The target was a type II toxin-antitoxin system VapC family toxin from Deinococcus.

Target sequence: MIVLDASALLTYFFGEPGADQVEKRLPGSVMHTVNYAEVLSKLAERGLAPKAAEHQLEQAGLSQVIRIDAGTSADALAVARLRPLTRAAGLSLGDRYCLALADRLGVAAATTDRSWGTLDLGIPVEVLR

Starting nanobody, numbered sequentially along the chain: QVQLQESGGGLVQPGGSLRLSCAASGSTVSRSAVGWYRQAPGKQREPVAISLPGGFILYAEPVKGRFTISRDNAQNKVYLQMNSLKPEDTAVYYCWLYDSSSKRESWGQGTQVTVSS

All structures and outcomes described here were predicted by a model, and none was measured in an experiment.

L52F and F56L in CDR2, with S100T in CDR3, were predicted to weaken binding greatly relative to the starting nanobody, which remained the template. Binder L52 had rested against target F13 and F14, binder F56 against target Y12, F13, L57, A60 and L62, and binder S100 against target G15 and E16. The design could not be placed reliably, and no single replacement could be blamed.

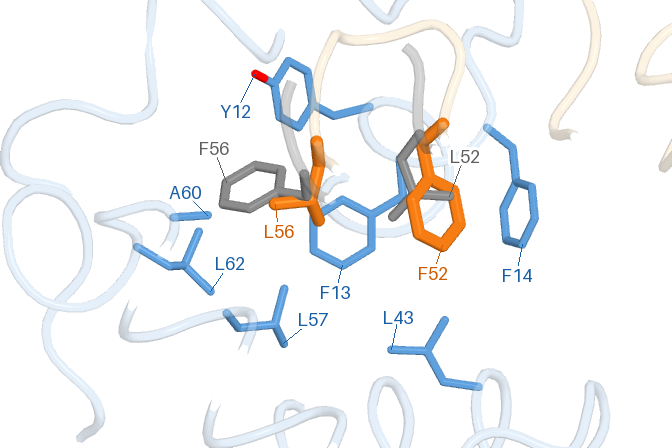
F56L and L52F near target F13, F14, L57 and L62, with old side chains gray, new ones orange and target residues blue. Throughout, dashed lines are the polar contacts of just the one model drawn; the text counts only contacts that most of the models share.

With I50V in CDR2 and W96R and E105S in CDR3, computed binding fell steeply, leaving no dependable pose. In the template, I50 touched target L48, while W96 lay against target R46 and E105 formed a salt bridge with it. Removing an acid and adding a positive charge beside that arginine may have been unfavorable.

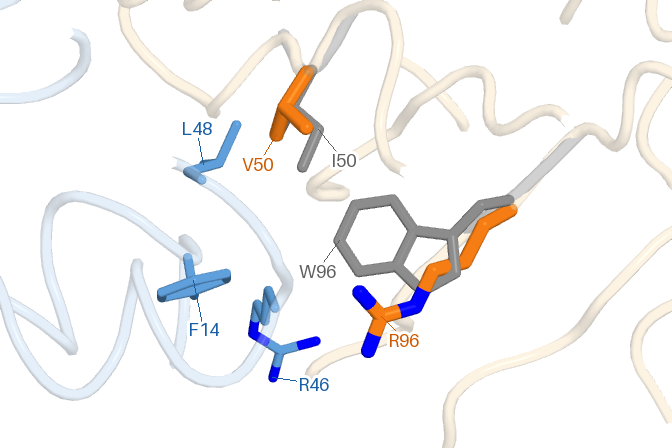
W96R and I50V, overlaid on the template's pose, with target F14, R46 and L48.

E105Q alone was predicted to destabilize the complex severely. Glutamine has about the size of glutamate but no charge, so it could not keep the salt bridge to target R46. Although the new pose was uncertain, this suggested that the charge mattered.

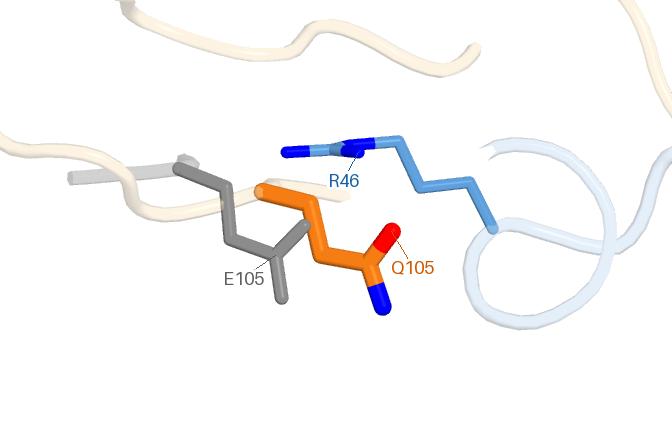
E105Q beside target R46.

A design combining G54E and L58F in CDR2 with W96F was predicted to bind far worse. The backbone of binder G54 had hydrogen-bonded to target Y12, binder L58 had met target L48 and L57, and binder W96 had leaned on target R46. No trustworthy pose emerged, and the effects could not be separated.

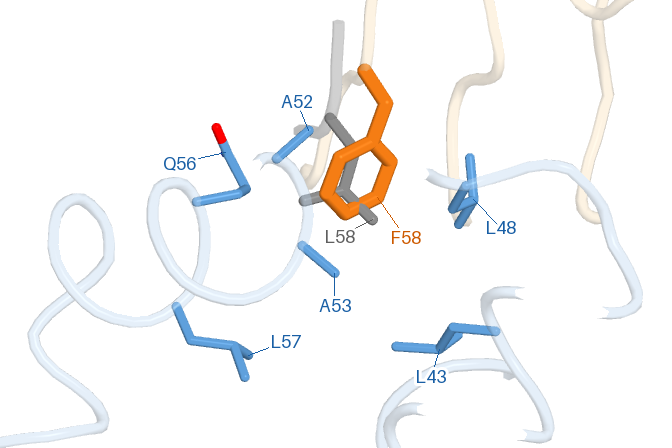
L58F among target L43, L48, Q56 and L57.

E105D was predicted to strengthen binding greatly, and this design became the template. Aspartate kept the salt bridge to target R46 with a shorter side chain. Binder W96 gained contact with target F14, while binder L52 and P53 lost theirs, and binder G54 lost its hydrogen bond to target Y12. The shorter acid may have seated CDR3 more comfortably, though these shifts did not clearly explain so large a gain.

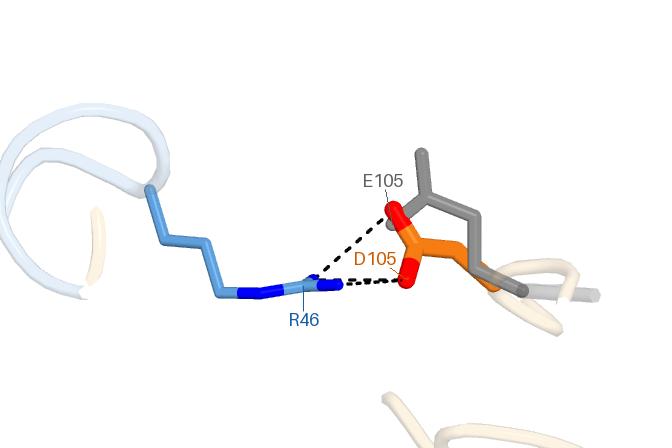
E105D beside target R46.

After Y98S in CDR3, computed binding went down sharply. The tyrosine had covered target F14 and E16 and hydrogen-bonded to the latter. Serine has a hydroxyl too, but probably lacked the reach and ring surface to stand in, and the binder found no clear placement.

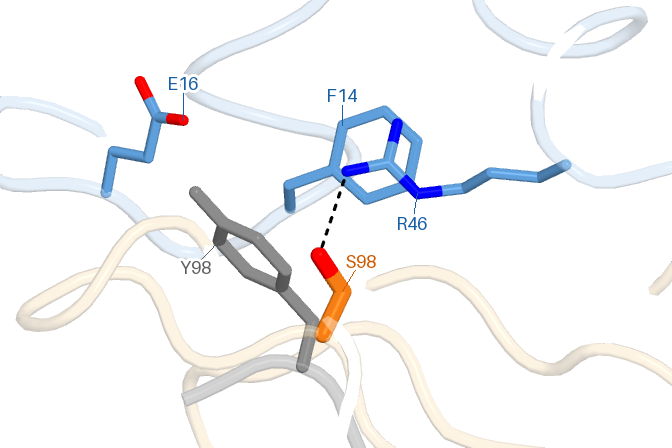
Y98S with target F14, E16 and R46.

Together, Y59R in CDR2, S100D and D105S were predicted to weaken binding substantially, with the pose left unresolved. Binder Y59 had hydrogen-bonded through its backbone to target Q56, and binder S100 to the backbone of target G15. Plausible costs were the missing acid opposite target R46 and a new negative charge near target E16.

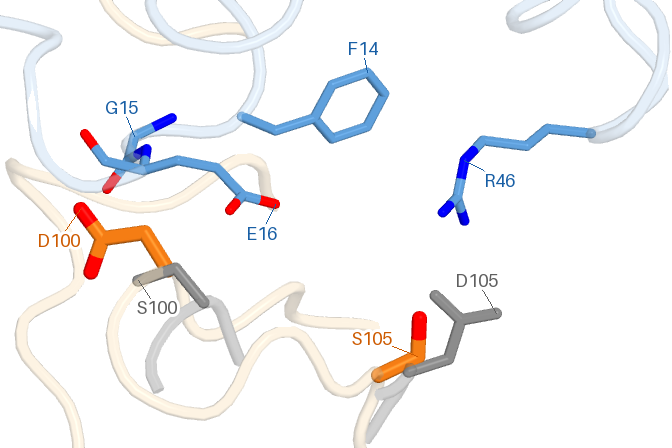
S100D and D105S, overlaid on the template's pose, with target G15, E16 and R46.

L58F, now on its own, was predicted to destabilize the complex markedly. The leucine had nestled among target L43, L48, A53, Q56 and L57, and phenylalanine reached all of these except L43. Nanobody framework residues P47, E61 and K64 also lost contact with target L48, A52 and Q56, respectively. The ring seemed too bulky to sit as deeply, perhaps lifting the framework away.

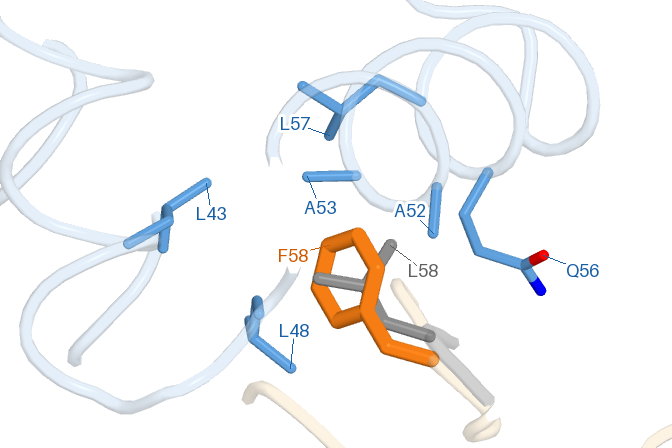
L58F with target L43, L48, A52, A53, Q56 and L57.

The design carrying L58A, Y59W and S100M was predicted to bind much worse, and its placement was unreliable. Alanine probably underfilled the hydrophobic patch around target L43, L48 and L57, and methionine lacked the serine hydroxyl near target G15. Binder Y59 had bonded through its backbone, so the effect of tryptophan was harder to judge.

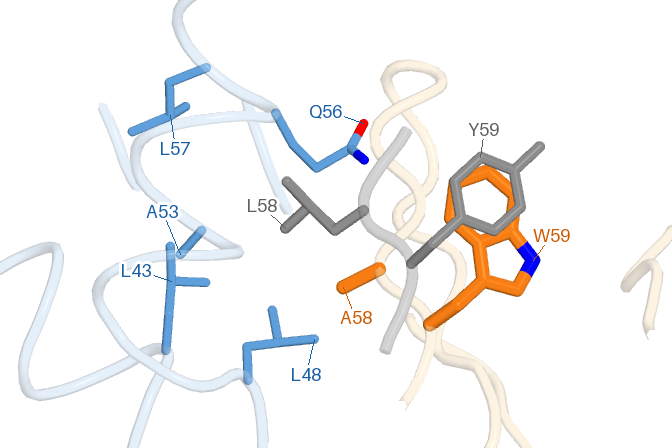
L58A and Y59W near target L43, L48, Q56 and L57.

L58D sent computed binding far down. No credible pose was found, but in the template's arrangement aspartate would have put a charge among target L43, L48 and L57, at a likely cost in both hydration and packing. Taken with L58F, this pointed to a site selective for shape as well as hydrophobicity.

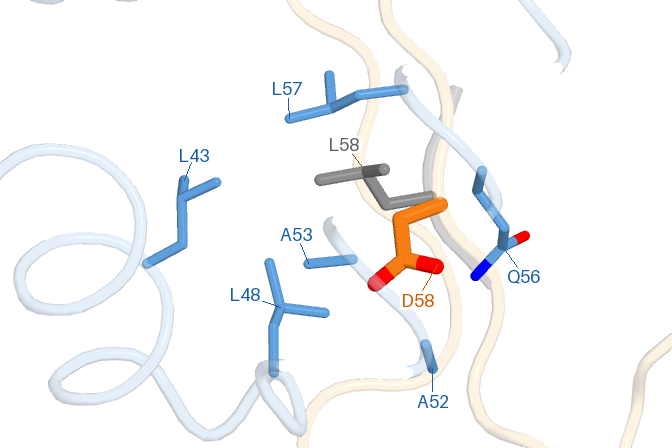
L58D, overlaid on the template's pose, among target L43, L48 and L57.

F56Y was predicted to stabilize the complex and joined E105D in the template. Like the phenylalanine before it, tyrosine lay against target F13, L57, A60 and L62, keeping an aromatic ring on this nonpolar surface. The added hydroxyl showed no new hydrogen bond, so the contacts left the gain unexplained.

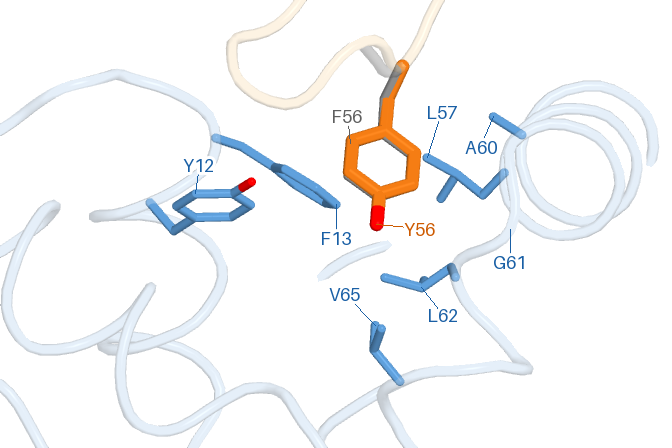
F56Y with target F13, L57, A60 and L62.

When L52I and I57V in CDR2 were combined with Y98G, computed binding dropped a long way. Binder position 52 still touched target F13, and binder position 57 still only grazed target Q56. Glycine, however, barely reached target F14 and lost the tyrosine's hold on target E16, while binder S100 let go of target G15 and E16. Binder Y37 and D99 gained hydrogen bonds to target R46, but D99 also approached the like charge of target E16. Losing the ring was a likely contributor, given Y98S, though it was not isolated here.

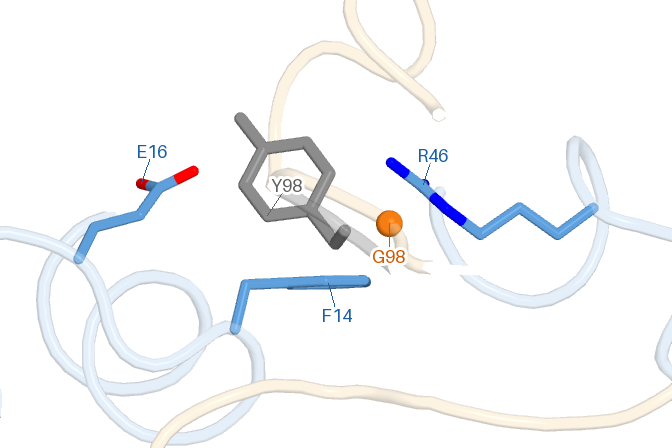
Y98G with target F14, E16 and R46.

R31K in CDR1, P53L in CDR2 and K103R in CDR3 were together predicted to strengthen binding, and all were carried into the template. Binder P53 had touched target F13. Leucine kept that contact, reached target G15 and formed a hydrogen bond between its own backbone and that of F13, possibly because it has the amide hydrogen that proline lacks. Binder L52 also regained target F14. Binder K31 only brushed target G15, as arginine had, and binder R103 came near the similarly charged target R129, where lysine had made no steady contact. P53L offered the most plausible explanation, but it was never tested alone.

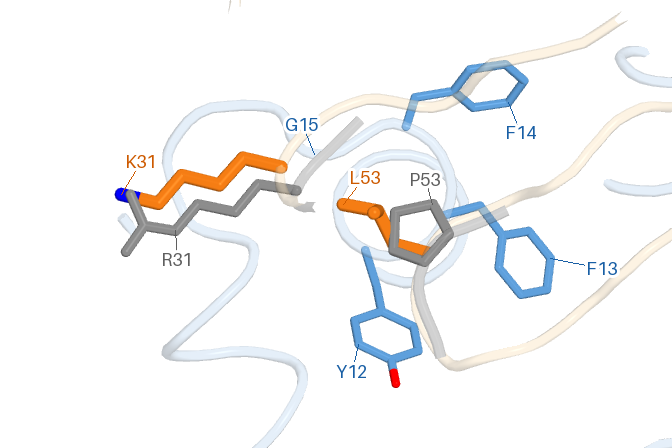
P53L and R31K near target F13, F14 and G15.

With L52I by itself, the nanobody was predicted to bind worse. Leucine had spanned target F13 and F14, whereas isoleucine met only F13, and binder L58 slipped away from target A53 and Q56. Branching closer to the backbone apparently suited this aromatic pair less well.

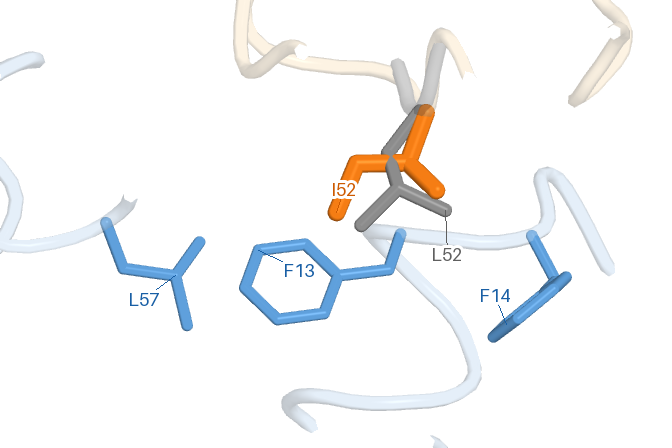
L52I with target F13, F14 and L57.

L53V, Y56V and Y59L, all in CDR2, were predicted to weaken binding greatly. The backbone hydrogen bonds from binder positions 53 and 59 survived, and binder V53 traded contact with target G15 for Y12. Binder V56 kept target L57 and A60 but no longer reached F13 or L62, and binder L58 and K64 lost their packing against target Q56. The missing ring at binder position 56 may have mattered most, although the replacements came together.

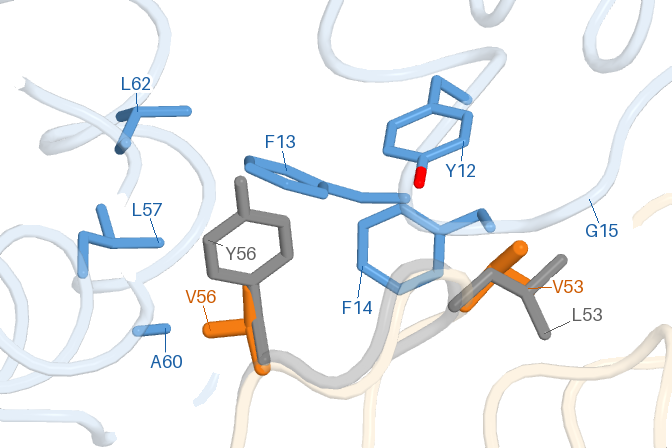
Y56V and L53V near target Y12, F13, L57, A60 and L62.

The best design overall carried R31K, P53L, F56Y, K103R and E105D, and was predicted to bind far better than the starting nanobody.

Final sequence: QVQLQESGGGLVQPGGSLRLSCAASGSTVSKSAVGWYRQAPGKQREPVAISLLGGYILYAEPVKGRFTISRDNAQNKVYLQMNSLKPEDTAVYYCWLYDSSSRRDSWGQGTQVTVSS

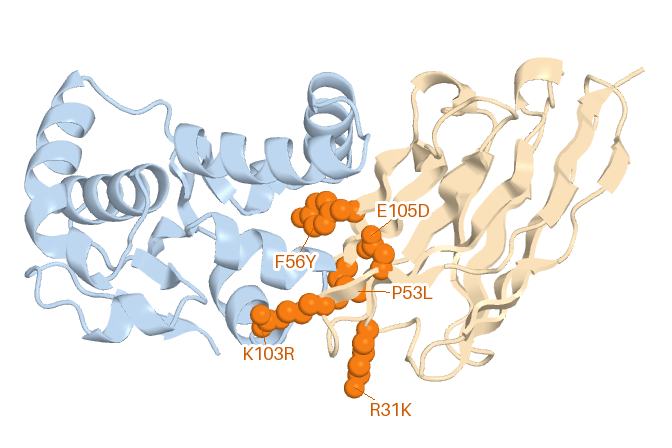
The whole final complex, with the target pale blue, the binder pale orange and side chains that differ from the start as orange spheres.

The predictions favored a binder whose CDR2 closely fitted the target's hydrophobic surface. That meant leucine at position 52 across target F13 and F14, an aromatic ring at 56 (tyrosine over phenylalanine) against target F13, L57, A60 and L62, and leucine at 58 among target L43, L48 and L57. Leucine at binder position 53, with its backbone bond to target F13, was favored only as part of a group. In CDR3, the predictions favored tyrosine at 98 over target F14 and E16, and an acid at 105, preferably aspartate, paired with target R46. Binder S100 hydrogen-bonded to target G15, but was never varied alone.

The changes to avoid, according to the same predictions, were neutralizing binder position 105, shrinking 98, putting phenylalanine or aspartate at 58, and even exchanging leucine for isoleucine at 52.